Antibody variants against a ChsH2 OB-fold protein

The target is a ChsH2 C-terminal OB-fold domain-containing protein from Actinomycetota.

Target sequence: MPDPRPQVDTSEGPLVVGVKCRSCRHPMATPRPVCAACGGQVEEAGFGPTGTVYASTVVRIAVGDRTPPYALAYVDLDDGPRILAHVAGAEVSAPAVESRVRLLAPRDGDVVVEVVA

Starting antibody Fv, numbered sequentially along each chain: VH: QVQLQQSGPRLVRPSQTLSLTCAISGDSVSRIGSRWSWIRQSPSRGLEWLGRTPSIVFPGNDYAVSVKSRITVNPDTSRNQFTLQLNSVTPEDTALYYCARSRFIANGASDNDFDYWGQGTLVTVSS VL: QSALTQPASVSGSPGQSITISCTGTSSDIDASGSFNWYQQHPDKAPKVLLYEDSKRASGVSSRFSGSKSGNTASLTISGLQAEDQADYHCSSLGDGNYIVFGGGTKLTVL

The predicted pose of the binder on its target:
């Protein structure tokens, strides 16, 4: 089964590797053969490293192999797609909506962000 | 620093297979953010992109239409290199051959920015 | 014939500005949206000057600038110097994400 998580390139700093529509510029965090918005051709693109928290929560119930508690956030990457990420250092309380974050290197295949000081 | 070192024969007879190797240092042939291409140059055709390795978005090879029936580009992760094989060569395949890296460029960029090139290999196809 | 058309040669005197054009001749090029520029001195590999139409590669002088209008990209070199004498190539992404180079322009500094 392919890994559904966004891939992160760290060679020039952390960037989510996805696609952007060549016509309508719609960003997509995962590979797709055509644009989900308009059906046009897509090109490979990197997104980040910074973004803004759209929504966040602390997960307190064990799901799969992950040990609670841990914070998750939906993050709108600047000029990029919305992604789901773990928030480093926020296990007790999730970051506020509109907090600024930046990508870190992935952890066990999970996308990770931290709040920007 | 990234360096690309080419090797291979400089003279190939018509109808044979041209084989070139590009060894990579300072990067990995399998790194997600990089793609690896062969480009050739001749006085009559200028620079001509031939093909490139797969990416996560485009998992098959991409080959120029003009050579698609004859070309194979393969990565070799164990040796950190990639190769060109061009079958059934003719004198029109005589050219200076380069390998090159295209890198992933942040937000909105395409991956046709060739930032590192090999030294070039002049291949002559003649009997 | 390349899908990207460049003049075969241009010339200028030291201190002048010159512009090299690169025009997409098929609808596939128009859809790609981005052009790159390479400088190539004799017996050397090409070196990227500009990417994404106008962004300068690391270490490239601000005398090199780029622009795009419709399906035509332009490289402008201001304050020409003798070392600018070289071949200049444009490239773009074609239909199906194939890479296309222009035919190249030989710049002579008189």
């Amino acid at each position: 089964m392919p890994d559904p998580r966004p891939q992160v390139d760290t060679s020039e700093g952390p960037l989510v590797v996805g696609v952007k529509c060549r016509s309508c510029r719609h960003p997509m965090a995962t590979p797709r053969p055509v644009c989900a918005a308009c059906g046009g051709q897509v090109e490979e693109a990197g997104f980040g490293p910074t973004g803004t928290v759209y929504a966040s929560t602390v997960v307190r119930i064990a799901v799969g192999d992950r040990t609670p508690p841990y914070a998750l956030a939906y993050v709108d990457l600047d000029d990029g797609p919305r992604i789901l990420a773990h928030v480093a250092g926020a296990e007790v309380s999730a970051p506020a909506v509109e907090s600024r974050v930046r990508l870190l290197a992935p952890r066990d295949g999970d996308v990770v962000v931290e709040v920007v000081a | 620093q990234v360096q690309l070192q080419q090797s291979g024969p400089r003279l190939v007879r018509p109808s044979q297979t041209l084989s070139l190797t590009c060894a990579i240092s300072g990067d990995s042939v399998s790194r997600i953010g990089s793609r690896w291409s062969w480009i050739r140059q001749s006085p009559s055709r200028g620079l001509e992109w031939l093909g490139r390795t797969p990416s996560i978005v485009f998992p098959g090879n991409d080959y120029a239409v003009s050579v698609k029936s004859r070309i194979t580009v393969n990565p070799d992760t164990s040796r950190n290199q990639f190769t060109l094989q061009l079958n059934s060569v003719t004198p029109e395949d005589t050219a200076l051959y380069y390998c090159a890296r295209s890198r992933f460029i942040a937000n909105g960029a395409s991956d046709n920015d060739f930032d590192y090139w090999g030294q070039g290999t002049l291949v002559t196809v003649s009997s | 014939q390349s899908a990207l058309t460049q003049p075969a040669s241009v010339s200028g005197s030291p201190g002048q500005s010159i512009t090299i054009s690169c025009t997409g001749t098929s609808s596939d090029i128009d859809a790609s949206g981005s052009f790159n520029w390479y400088q190539q001195h004799p017996d050397k590999a090409p070196k990227v000057l500009l990417y994404e139409d106008s962004k300068r590669a690391s270490g490239v002088s601000s005398r090199f600038s780029g622009s795009k209008s419709g399906n035509t990209a332009s490289l402008t070199i201001s304050g020409l110097q003798a070392e600018d004498q070289a071949d200049y190539h444009c490239s773009s992404l074609g239909d199906g994400n194939y890479i296309v180079f222009g035919g190249g322009t030989k710049l002579t500094v008189l």

Every structure and binding outcome described here is computed rather than measured.

1. Should we avoid heavy R31H together with heavy G33K? Not necessarily; the pair is predicted to be neutral. In CDR-H1, R31 rests against target S11, and histidine hydrogen-bonds to it instead. G33 only grazes target D9, whereas lysine forms salt bridges with target D9 and E12. The charges suit this acidic patch, yet the mutant shows no net gain, so the starting design remains the current lead.

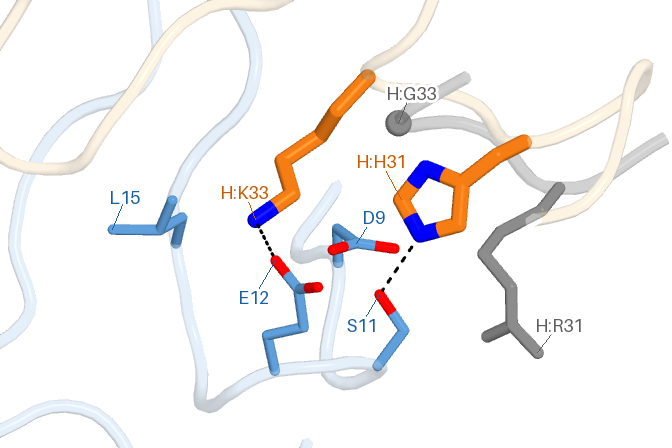
Heavy R31H and G33K near target D9, S11 and E12, with old side chains in gray, new ones in orange and target residues in blue. Throughout, dashed lines are the polar contacts of just the one model drawn; only those that persist from model to model count as bonds in the text.

2. How would you rate heavy G108N combined with light G94A? Harmful, the prediction says. Heavy G108 in CDR-H3 brushes target K20 and G46, and light G94 in CDR-L3 brushes target R22. The mutant cannot be placed reliably on the target, so we have no new contacts to read. Either glycine may supply needed room or flexibility, and neither swap is kept.

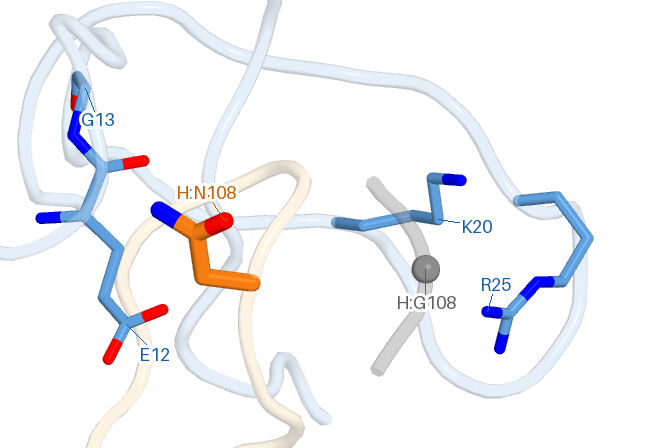
Heavy G108N laid onto the earlier design's pose, near target E12, K20 and R25.

3. Does heavy G33Y with heavy I56M damage binding? It doesn't; predicted binding is stable. Tyrosine reaches further than glycine, lying against target D9 and E12 and hydrogen-bonding to the latter. In CDR-H2, however, methionine gives up isoleucine's contact with target Q7 and only skims target E44. A gain may be cancelling a loss, and the current lead stands.

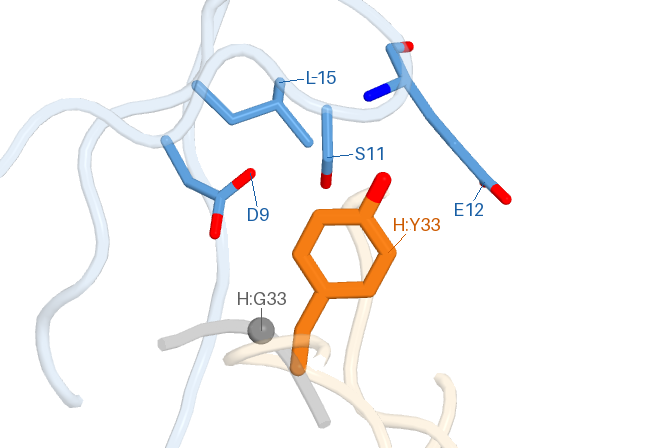
Heavy G33Y beside target D9, S11, E12 and L15.

4. Is heavy N107K a swap to avoid? Not necessarily; modelled binding hardly moves. This CDR-H3 asparagine pairs its backbone with target G46, hydrogen-bonds to the backbone of target D78 and leans on target D79. Lysine holds no lasting contact, despite those nearby acids. New packing of heavy V57 on target P31 and heavy F58 on target V42 may compensate. Asparagine stays.

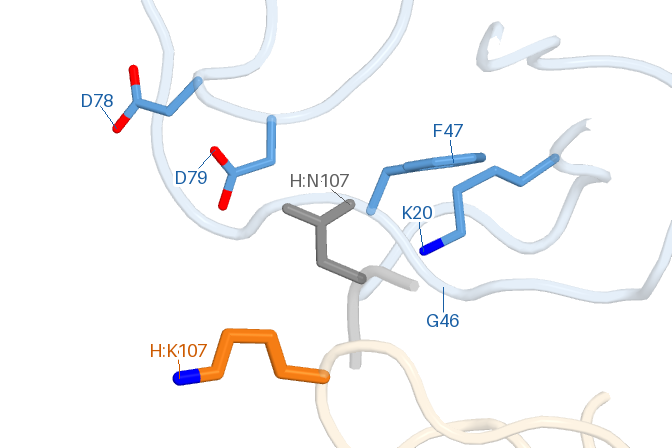
Heavy N107K with target G46, D78 and D79.

5. What is your verdict on light G94D? Most likely neutral, going by the prediction. Glycine's faint contact with target R22 becomes a hydrogen bond from the aspartate's backbone. You might expect a salt bridge between these opposite charges, but none appears, which may be why the acid adds little. The current lead is unchanged.

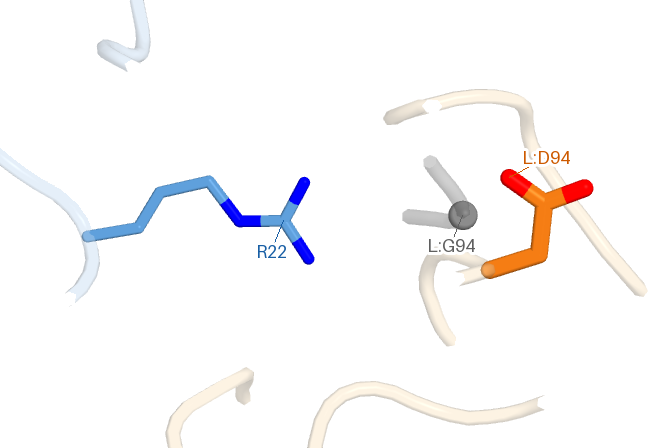
Light G94D next to target R22.

6. Does heavy R103W hurt binding? It does; predicted binding suffers. This CDR-H3 arginine forms a salt bridge with target E12, and with tryptophan there the antibody has no dependable pose. A bulky, uncharged ring is presumably a poor substitute for a flexible positive side chain facing an acid. We keep arginine.

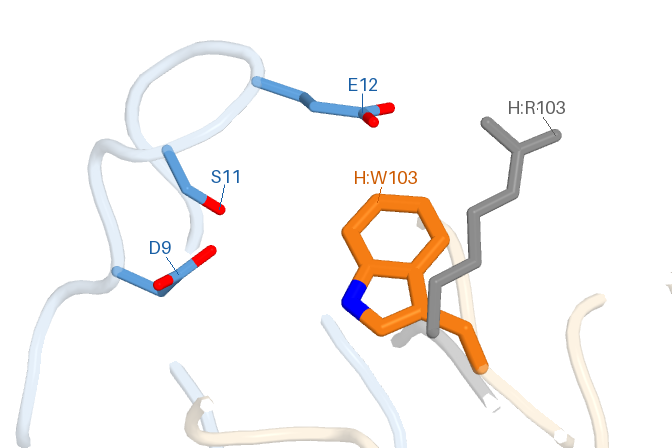
Heavy R103W with target D9, S11 and E12.

7. Should we steer clear of heavy R103Q plus heavy G108D? Yes, computed binding drops. Glutamine removes the charge that pairs with target E12, while aspartate adds a side chain where glycine sits close to target K20 and G46. No trustworthy pose emerges, and we cannot divide the blame between the swaps. Both are set aside.

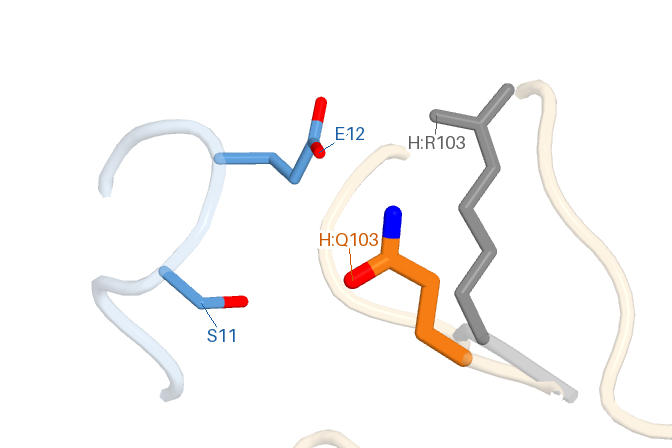
Heavy R103Q laid onto the earlier design's pose, beside target S11 and E12.

8. How does heavy F104V rate as a modification? Beneficial, by prediction. Phenylalanine in CDR-H3 lies across target V17, E44, A45 and G46, and valine covers the same residues with less bulk. Meanwhile heavy F58 gains contact with target V42 and E43. Perhaps the compact side chain lets the antibody settle more comfortably on these strands, though the same F58 contacts also appear in the neutral first mutant. This mutant becomes the current lead.

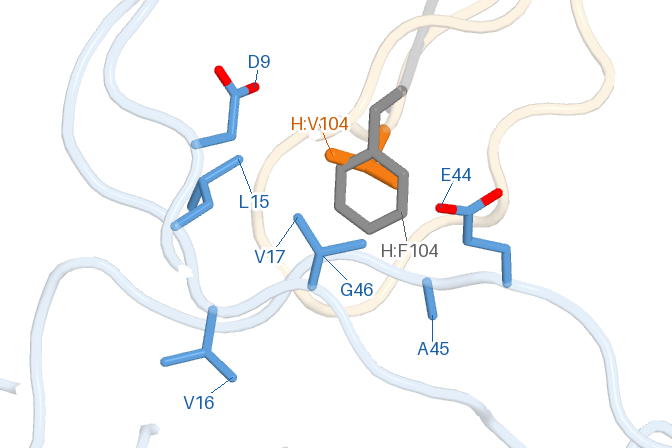
Heavy F104V among target V17, E44, A45 and G46.

9. Is binding damaged by heavy D111N with light D95N? It isn't; it is expected to hold steady. Heavy D111 in CDR-H3 sits near the like charge of target E44, and asparagine turns that encounter into a hydrogen bond. In CDR-L3, the other swap loses the hydrogen bond from light D95 to target Q41, while light D30 gains a salt bridge with target R22. These effects may offset one another, and neither swap is carried forward.

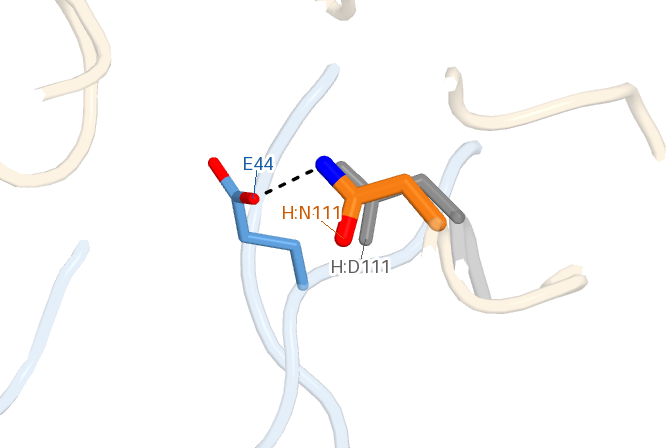
Heavy D111N beside target E44.

10. Should heavy R103Y be avoided? Yes, predicted binding falls. In the current lead, arginine forms salt bridges with target D9 and E12 and a hydrogen bond with target S11. Tyrosine offers only a hydrogen bond to target D9, and heavy V104 loses touch with target V17. Heavy R31 picks up bonds to target D9 and S11, apparently too little to replace a positive charge at 103. Arginine stays.

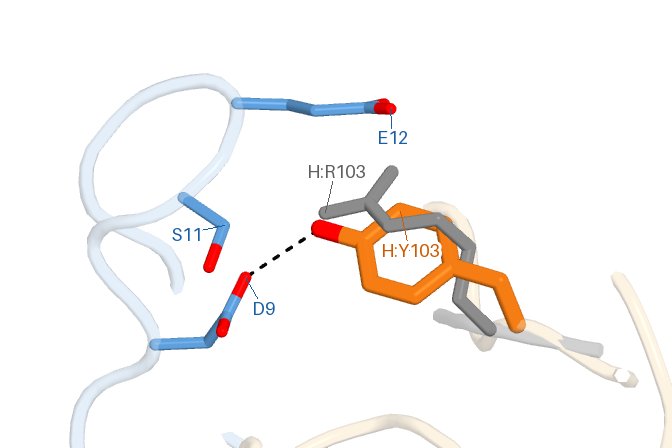
Heavy R103Y facing target D9, S11 and E12.

11. How would you judge heavy S30N paired with heavy A109G? Most likely beneficial, as modelled. Neither serine nor asparagine at heavy 30, in CDR-H1, keeps a contact with the target. In CDR-H3, alanine only skims the surface, whereas glycine bonds backbone to backbone with target G46. Heavy N107 gains a similar bond with target G48, and heavy N112 hydrogen-bonds to target E43. Removing the methyl group plausibly lets the loop lie closer, although the swaps are not tested separately. Both enter the current lead.

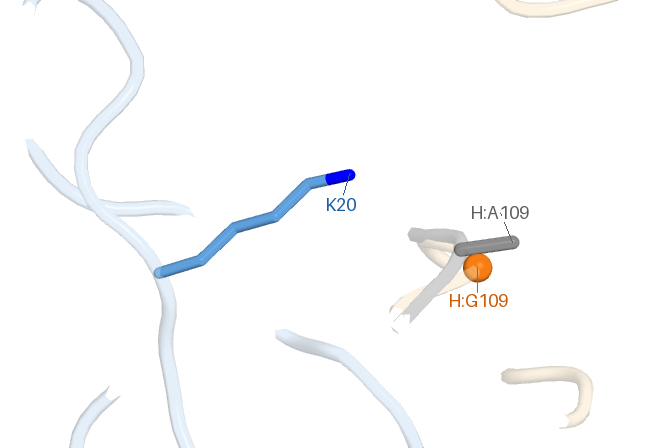
Heavy A109G near target K20.

12. Does heavy G109Q harm binding? It does; computed binding weakens. Glutamine loses glycine's backbone bond with target G46 and, like alanine before it, merely grazes target K20, E44, A45 and G46. The bonds from heavy N107 to target G48 and heavy N112 to target E43 vanish too. This supports the idea that a side chain here holds the loop away, and glycine is retained.

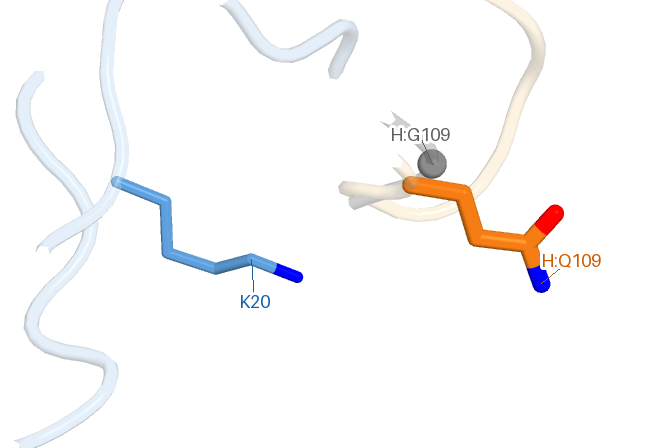
Heavy G109Q near target K20.

13. Would you avoid light Y98S? You should; binding is predicted to drop. Neither residue at this CDR-L3 position makes a sustained target contact, so direct contacts do not explain the result. Elsewhere, heavy N112 loses its hydrogen bond to target E43, and light E52 its salt bridge with target K20. The aromatic ring may brace neighbouring loops in a way that serine cannot. The current lead keeps its tyrosine.

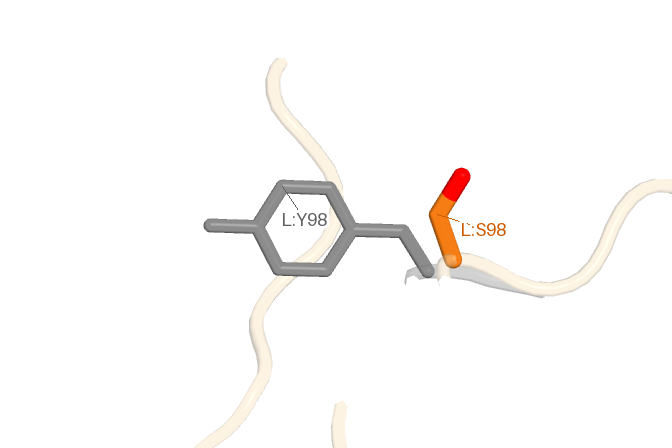
Light Y98S, with no target residue close enough to be drawn.

14. Where would you place heavy G108E as a change to binding? Very harmful, according to the prediction. In the current lead, this glycine's backbone hydrogen-bonds to target K20 and to the backbone of target G46. Glutamate scarcely reaches that lysine, despite its opposite charge. The whole pose shifts, with heavy R31 leaving target D9 and S11 and heavy I32 leaving target Q7. The loop probably cannot accommodate a side chain here, which also fits the mutants carrying asparagine or aspartate. Glycine stays.

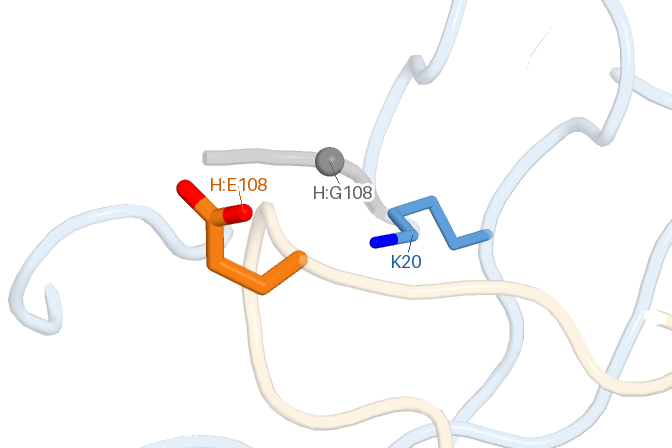
Heavy G108E near target K20, with the old binder laid onto the new pose.

15. Does heavy I105H damage binding? It doesn't; predicted binding improves greatly. Isoleucine in CDR-H3 makes only glancing contact with target L15 and G46, while histidine pairs its backbone with that of target G46. Heavy S110 also gains a hydrogen bond to target E43, although heavy D27 now sits near the like charge of target E12. Replacing a beta-branched residue may help the loop align with the target strand, but the contacts do not show why histidine in particular helps so much. This mutant becomes the current lead.

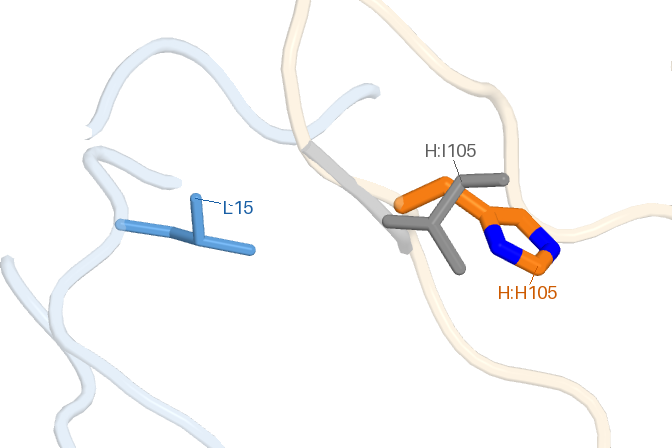
Heavy I105H beside target L15.

The best design overall carries heavy S30N, F104V, I105H and A109G, with the light chain unchanged. It is predicted to bind far better than the start, and its interface is modelled with confidence.

Final sequence: VH: QVQLQQSGPRLVRPSQTLSLTCAISGDSVNRIGSRWSWIRQSPSRGLEWLGRTPSIVFPGNDYAVSVKSRITVNPDTSRNQFTLQLNSVTPEDTALYYCARSRVHANGGSDNDFDYWGQGTLVTVSS VL: QSALTQPASVSGSPGQSITISCTGTSSDIDASGSFNWYQQHPDKAPKVLLYEDSKRASGVSSRFSGSKSGNTASLTISGLQAEDQADYHCSSLGDGNYIVFGGGTKLTVL

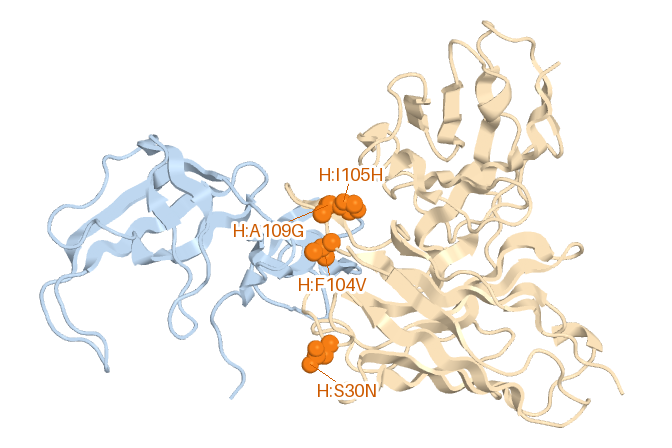
The whole final complex, with the target in pale blue, the binder in pale orange and the side chains that differ from the start as orange spheres.

So what does this target want from a binder? The predictions favor a CDR-H3 whose backbone lies close against it, with heavy H105, G108 and G109 bonding to target G46 and heavy N107 to target G48. They prefer histidine to isoleucine at heavy 105, glycine at heavy 108 and 109, and a compact hydrophobic valine at heavy 104, over target V17 and A45. They also favor arginine at heavy 103, where its positive charge meets target D9 and E12. Around this core, hydrophobic heavy I56, V57 and F58 cover target V19, P31 and V42, polar heavy S110 and N112 engage target E43, and the light CDR-L3 backbone holds target R22.

The predictions argue against aromatic replacements for heavy R103, side chains at heavy 108 or 109, and trimming light Y98 to serine, even though it has no lasting contact with the target. They also give little reason to chase polar contacts for their own sake, since the mutants that add them at heavy 33, heavy 111 or light 94 leave computed binding about where it is.